# Refining a helical minibinder against a Rhizobiaceae NTP pyrophosphohydrolase

Target, a putative NTP pyrophosphohydrolase from Rhizobiaceae: MRGSAANQVGAICFRANPDGILEVLLITTRETHRWTIPKGWPIHGLQPHEVAQREAWEEAGVKGKAKKKPYVYYTYLKRAKNNRSIQCVVEVHLLRVKKVRFTFPECRERVLAWLPPTEASSRVPERELKSLISGLAAKFSSGETGK

Starting binder: EKEEIKKIFEELQKKLKKFKEVLEKLKKSGKKDPKLIEELKKLFKELKKMFEKLLDAFSENPEIQIGNPEIQRIFHEIRNQLGQAEDDIEDILQ

Folding the sequences together gives this model.
Amino acid sequence: MRGSAANQVGAICFRANPDGILEVLLITTRETHRWTIPKGWPIHGLQPHEVAQREAWEEAGVKGKAKKKPYVYYTYLKRAKNNRSIQCVVEVHLLRVKKVRFTFPECRERVLAWLPPTEASSRVPERELKSLISGLAAKFSSGETGK
Amino acid sequence: EKEEIKKIFEELQKKLKKFKEVLEKLKKSGKKDPKLIEELKKLFKELKKMFEKLLDAFSENPEIQIGNPEIQRIFHEIRNQLGQAEDDIEDILQ
């Protein structure tokens, strides 16, 4: 009787630019250079928000504080090597950016973009991810995160 | 595109050289000269802004970076030097 668990953990890294405008982080995938958020597989011994923080660091050079409570889940179809599709569920945690470093583990493999939610939404290919990114502007305009 | 990026590379390298020169002056003075520290902070702020221009350009067309080994090499050399400059600034401000 296997319960459903999130297949991956992702981070929505957010900050305010100098003009006070909300920006979220996108990175490119290694092989196909599609735009996505930092994400990875669960790690034994780490809570999901800690995985989100580790992935944000390893993939994007972001140090910050991820909320322990998941923000949202989204699904996408991951194409396997044999042309089969596997449904992946991503557990998404909001991560407030404290610092961005120039060098980080995957800096030679990733292109980064800091974008307002509407522009970020337009770049990602997954329908559910587009929708949750679009909703971020409304969430933050209510003042929930401050700054 | 490639020509604009090459110009930005040259300007970054020039400003990194200036940063290193000011850092050398500070080290040789043997004291924390406030004027030199302020100059380093100004140079670093400008370096960050110029690097963000590169990131913006690459985000608009990732293939410029990904598909060009020479651009990758120069970009990552500059990135490494900026990382060192960031460390140097943090050490001075401690």
């Amino acid at each position: 009787m296997r319960g459903s668990a999130a297949n991956q953990v992702g981070a929505i890294c957010f900050r305010a630019n100098p003009d006070g405008i909300l920006e979220v982080l996108l990175i490119t995938t290694r092989e196909t250079h599609r735009w996505t958020i930092p994400k990875g597989w669960p790690i034994h011994g780490l809570q999901p928000h800690e995985v989100a923080q580790r992935e944000a660091w390893e993939e994007a050079g972001v140090k910050g504080k991820a909320k322990k409570k998941p923000y949202v889940y989204y699904t996408y179809l991951k194409r396997a090597k044999n042309n089969r599709s596997i449904q992946c569920v991503v557990e998404v945690h909001l991560l407030r950016v404290k610092k961005v470093r120039f060098t980080f583990p995957e800096c030679r493999e990733r292109v980064l973009a800091w974008l307002p939610p509407t522009e970020a939404s337009s770049r990602v290919p997954e329908r559910e991810l587009k929708s949750l990114i679009s909703g971020l502007a409304a969430k933050f305009s209510s003042g929930e995160t401050g700054k | 595109e490639k020509e604009e990026i090459k110009k930005i590379f040259e300007e970054l390298q020039k400003k990194l050289k200036k940063f290193k020169e000011v850092l050398e002056k500070l080290k040789k003075s043997g004291k924390k000269d406030p004027k030199l520290i302020e100059e380093l902070k100004k140079l670093f702020k400008e370096l960050k802004k110029m690097f963000e221009k590169l990131l913006d350009a690459f985000s608009e067309n990732p293939e410029i970076q990904i598909g060009n080994p020479e651009i990758q090499r120069i970009f990552h050399e500059i990135r490494n030097q900026l990382g060192q400059a960031e460390d140097d600034i943090e050490d001075i401000l401690q």

The site centres on a target loop carrying Arg101 and Phe102, with Lys99 nearby. It extends over a short helix containing Cys107 and Arg108 to strand residues His33, Val111 and Ala113, and on to Arg123. The binder meets it with helices 2, 3 and 4.

The structures and binding effects described here are a prediction model's estimates, and none has been measured. Each variant is built from, and compared with, the best design so far, called the reference.

## Target Phe102 and its surroundings

The first variant, F44I/L82S/E90Q, is far inferior by the score. In the reference, binder Phe44 and Leu82 rest against target Phe102, while Glu90 forms a salt bridge with target Lys99. The variant cannot be placed reliably. Reduced hydrophobic cover and a lost charge are both plausible causes.

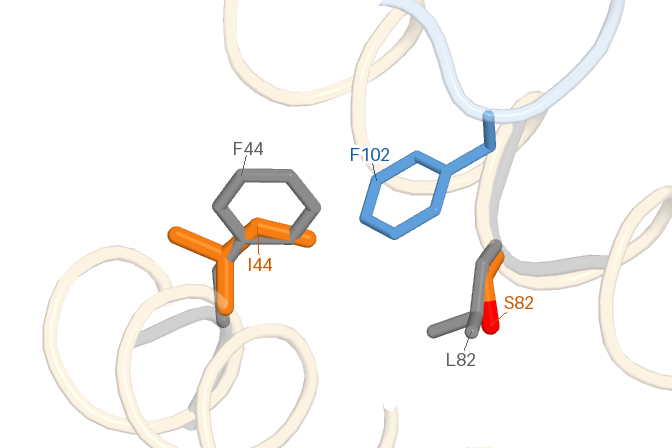
L82S and F44I beside target Phe102, overlaid on the reference pose, with old side chains gray, new ones orange and target residues blue. Only one of the repeated predictions is pictured each time, with dashes for its possible hydrogen bonds; some don't hold up in repeat predictions, and the text doesn't count them.

With F44L alone, predicted affinity falls. Binder Phe44 on helix 2 lies against target Phe102, whereas leucine only grazes it. Both are hydrophobic, so the ring's reach and flat face probably matter here.

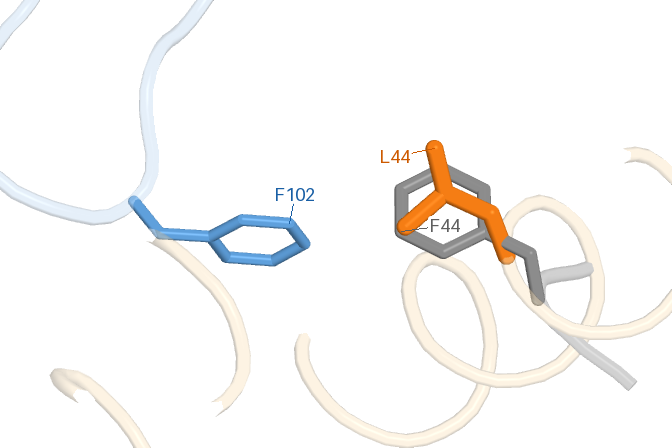
F44L next to target Phe102.

E63I/E86R/E90M sends computed binding sharply down. Binder Glu63 has no lasting partner, but Glu86 and Glu90 on helix 4 pair with target Arg101 and Lys99. The variant's position is uncertain, though removing both acids and adding an arginine would be expected to turn attraction into repulsion.

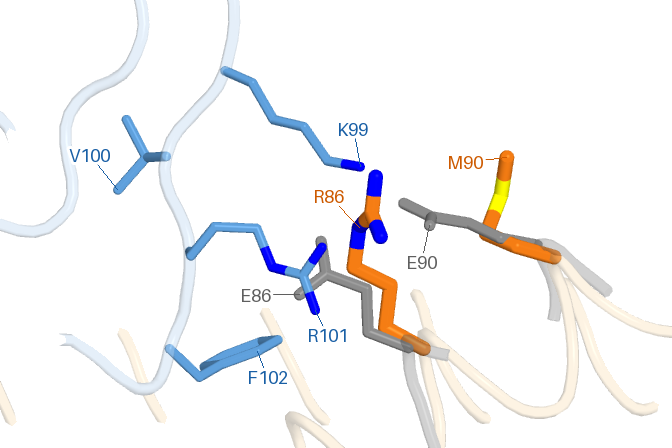
E86R and E90M overlaid on the reference pose, with target Lys99, Val100, Arg101 and Phe102.

Under L55K, the modelled interface deteriorates severely. Binder Leu55 on helix 2 only brushes target Leu112, and the lysine variant finds no dependable pose. So light a contact does not explain the result; perhaps the charge disturbs the binder's own helix packing.

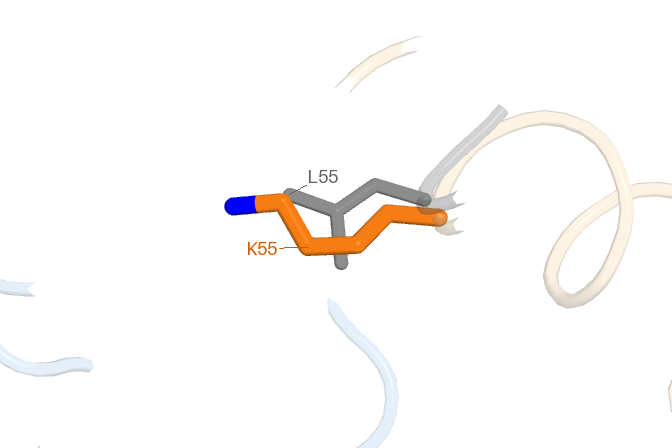
L55K overlaid on the reference pose, with no target residue near enough to draw.

F44Y/I66M/D87A makes the modelled interaction much weaker. It adds a hydroxyl to the binder ring beside target Phe102, replaces the isoleucine lying against target His33 and Val111, and removes an acid paired with target Arg101. No trustworthy complex emerges, and these effects cannot be separated.

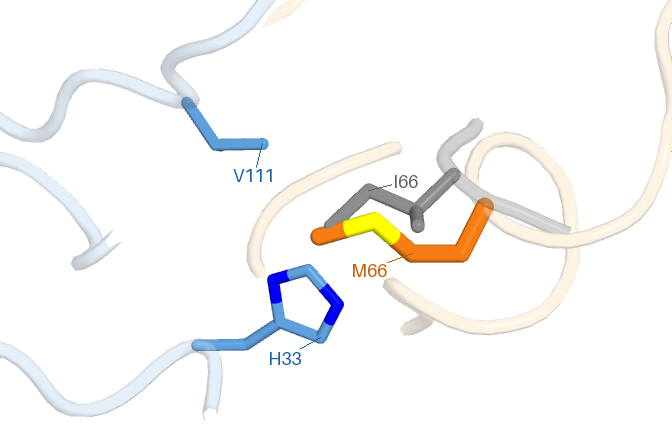
I66M overlaid on the reference pose, beside target His33 and Val111.

For P62R/E63D/E86I, computed binding goes down. In the reference, binder Pro62 skims target Trp35 and Val111, Glu63 has no stable contact, and Glu86 pairs with target Arg101. Isoleucine cannot keep that salt bridge, which may contribute, but the variant's placement is too uncertain to tell.

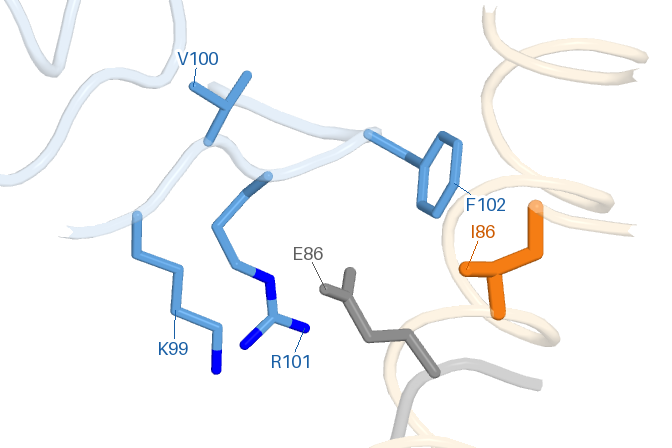
E86I overlaid on the reference pose, with target Lys99 through Phe102.

Predicted affinity falls steeply with F44Y/G83R/D87K, again without a reliable pose. Besides altering binder Phe44, it puts arginine where Gly83 sits close to target Arg101 and Phe102, and reverses the charge of Asp87, a partner of Arg101. Crowding and repulsion are reasonable suspects, so the starting binder remains the reference.

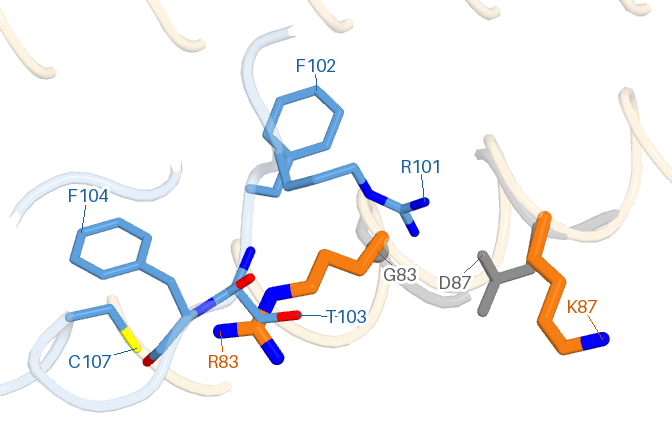
G83R and D87K overlaid on the reference pose, with target Arg101 through Phe104 and Cys107.

With E86D, the modelled interaction gets stronger. Binder Glu86 forms a salt bridge with target Arg101; aspartate keeps it, adds one with Lys99 and still touches Phe102. The shorter side chain seems to position the same charge more favorably. This variant becomes the reference.

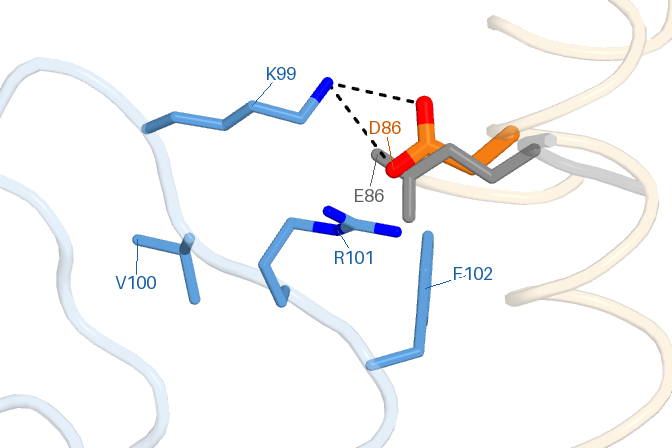
E86D among target Lys99, Val100, Arg101 and Phe102.

## The surface around target His33, Trp35 and Val111

I66F/L82G/L93E raises predicted affinity greatly. On binder helix 3, Phe66 keeps isoleucine's contacts with target His33 and Val111 and also reaches Glu109 and Arg110. Gly82 gives up most of leucine's contact with target Phe102, and position 93 has no regular partner before or after.

Binder Lys48, Ser59 and Gln65 gain hydrogen bonds to the target's Val100 backbone, Arg123 and Arg110 backbone, respectively, while Asp86 loses its salt bridges. The broader ring at 66 is an appealing explanation, but no mutation is isolated. All three are carried forward.

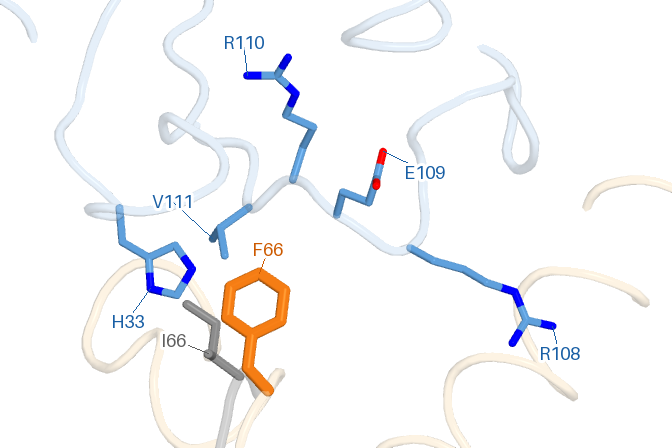
I66F with target His33 and Arg108 through Val111.

Adding S59A/Q65Y/D91E improves the modelled interface. Binder Ala59, like serine, sits against target Trp35 and Ala113, and it hydrogen-bonds to Arg123 through its backbone, so the hydroxyl appears dispensable. Tyr65 trades glutamine's bond to the target Arg110 backbone for one to the Arg108 backbone, and lies against Arg108 and Val111. Position 91 stays out of steady contact.

Binder Phe66 also exchanges target Arg110 for Thr28, while His76 gains Cys107 and Arg79 gains Phe104. The wider packing may account for the gain, and all three mutations join the reference.

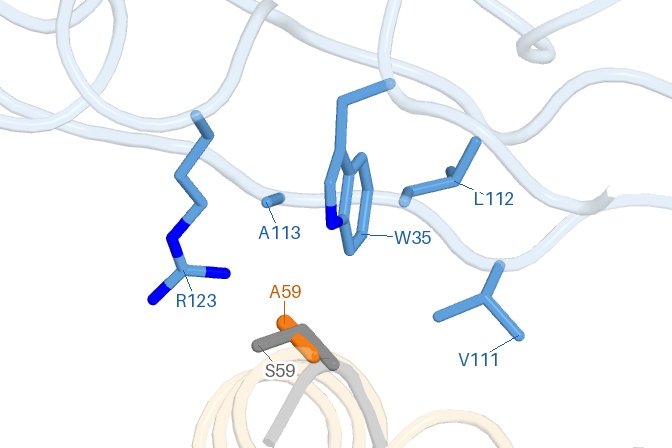
S59A with target Trp35, Val111, Leu112, Ala113 and Arg123.

P62E proves far inferior by the score. Binder Pro62 on helix 3 touches target Trp35 and Val111 only lightly, whereas glutamate presses against Trp35 and hydrogen-bonds to it. However, binder Ala59 loses target Ala113, Tyr65 loses its bond to Arg108, and Phe66 loses Glu109. Proline may hold a local shape that matters more than the new bond.

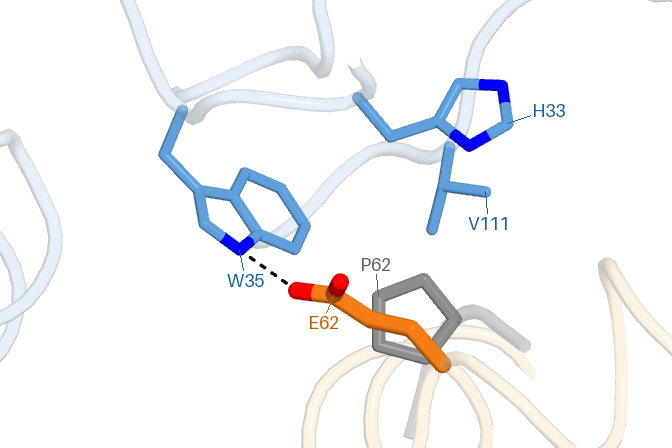
P62E near target His33, Trp35 and Val111.

Computed binding goes down with F58R. Arginine at this helix 2 position contacts target Val111 more fully than phenylalanine does, and binder Glu63 and His76 gain hydrogen bonds to target His33 and Arg108. Yet binder Phe66, His76 and Arg79 lose contact with target Thr28, Cys107 and Thr103, respectively. The long, charged side chain may shift the fit.

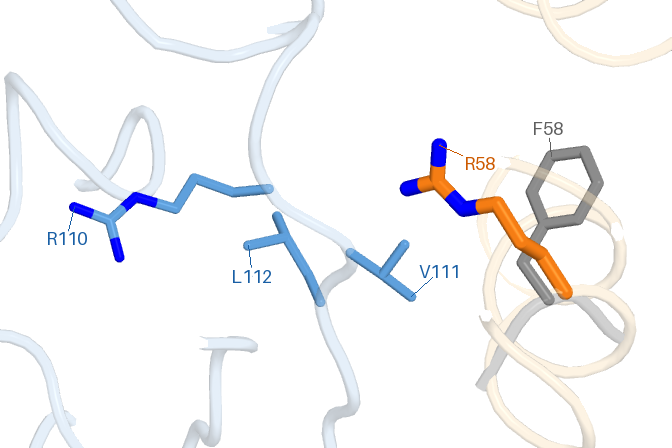
F58R beside target Arg110, Val111 and Leu112.

## The target stretch from Lys99 to Cys107

R79K weakens the modelled interaction. Binder Arg79 on helix 4 hydrogen-bonds to the backbones of target Phe102 and Cys107, and nestles against both as well as Thr103 and Phe104. Lysine keeps only the Phe102 interactions, and new contacts from binder Leu47 and Glu63 do not compensate. Since the charge is unchanged, arginine's broad guanidinium group, able to donate hydrogen bonds in several directions, is probably what counts.

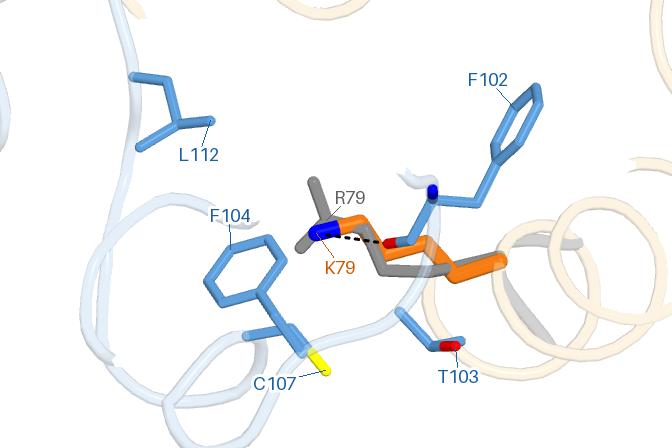
R79K with target Phe102, Thr103, Phe104, Cys107 and Leu112.

With R79V/G82W/E90G, predicted affinity falls a long way. Binder Val79 loses arginine's backbone bonds, and Gly90 loses glutamate's salt bridges with target Lys99 and Arg101. Trp82 does meet target Phe102, as binder Glu52 and Leu55 now do, but Phe44 leaves it. Binder Lys48 also loses its bond to target Val100, and Glu52 its salt bridge with Arg15. The added hydrophobic contact apparently cannot replace these anchors.

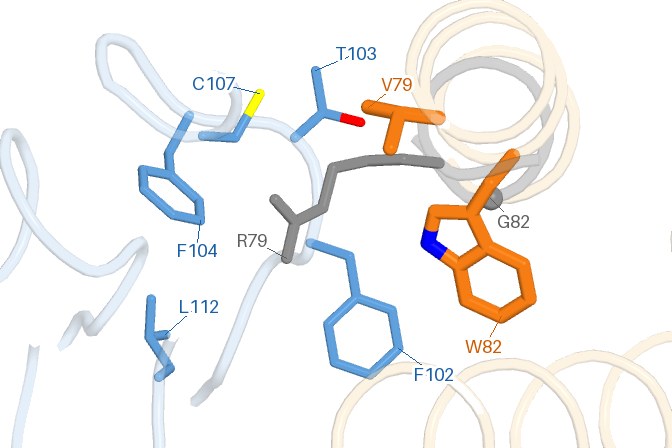
R79V and G82W with target Phe102, Thr103, Phe104, Cys107 and Leu112.

F66V/D86Y/E90H makes the modelled interface deteriorate sharply, leaving no credible pose. It shrinks binder Phe66, which spans target Thr28, His33, Glu109 and Val111. It also removes Asp86, which in this reference again pairs with target Arg101, and Glu90, which pairs with Lys99 and Arg101. Either region could be responsible.

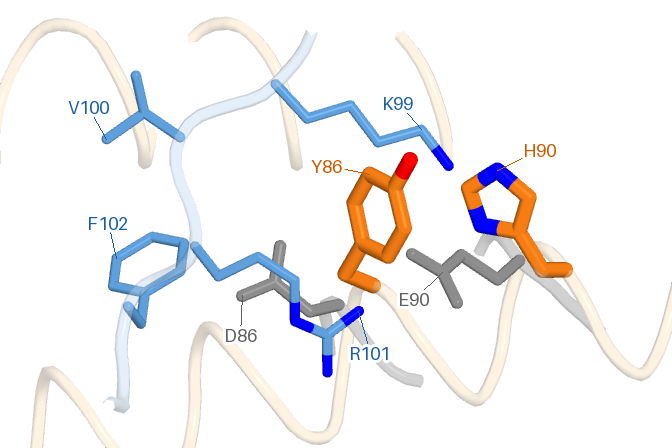
D86Y and E90H overlaid on the reference pose, with target Lys99 through Phe102.

E52D/R79A/D86L is inferior by the score. Binder Asp52 lacks glutamate's salt bridge with target Arg15, perhaps because it is too short. Ala79 merely brushes target Phe102 and Thr103. Leu86 still touches target Arg101 and Phe102 but gives up aspartate's salt bridge and its bond to the Phe102 backbone. Each mutation removes a polar link, so none can be singled out.

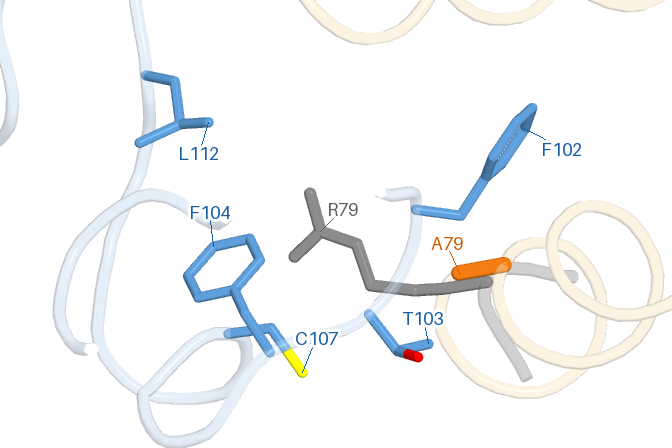
R79A with target Phe102, Thr103, Phe104, Cys107 and Leu112.

## The whole interface

The best design carries S59A/Q65Y/I66F/L82G/E86D/D91E/L93E. It is far superior to the starting binder by the score, and its interface is predicted with confidence.

Final binder: EKEEIKKIFEELQKKLKKFKEVLEKLKKSGKKDPKLIEELKKLFKELKKMFEKLLDAFAENPEIYFGNPEIQRIFHEIRNQGGQADDDIEEIEQ

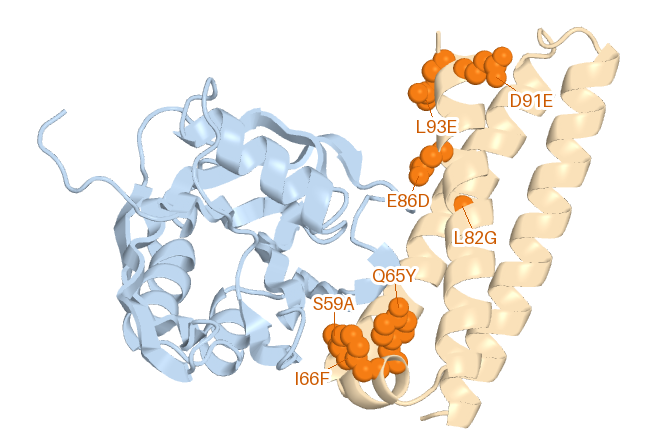
The final complex, with the target pale blue, the binder pale orange and side chains that differ from the start as orange spheres.

The predictions favor surrounding target Phe102 with binder Phe44, Phe51 and Lys48, with phenylalanine preferred to leucine at 44. They favor arginine at binder position 79 to hold the target backbone at Phe102 and Cys107. Acids suit the target's basic residues: aspartate at 86, with Asp87 and Glu90, facing Arg101 and Lys99, and Glu52 facing Arg15. Aromatics at binder positions 65 and 66 cover the surface around target Val111, and a small residue at 59 fits against Trp35 and Ala113, although these were tested only in combination.

The predictions argue against removing or reversing the helix 4 acids that face Lys99 and Arg101, and against replacing Arg79, even with lysine. They also disfavor the charged replacements tried at binder Leu55, Phe58 and Pro62, which seem to support the fit while hardly touching the target.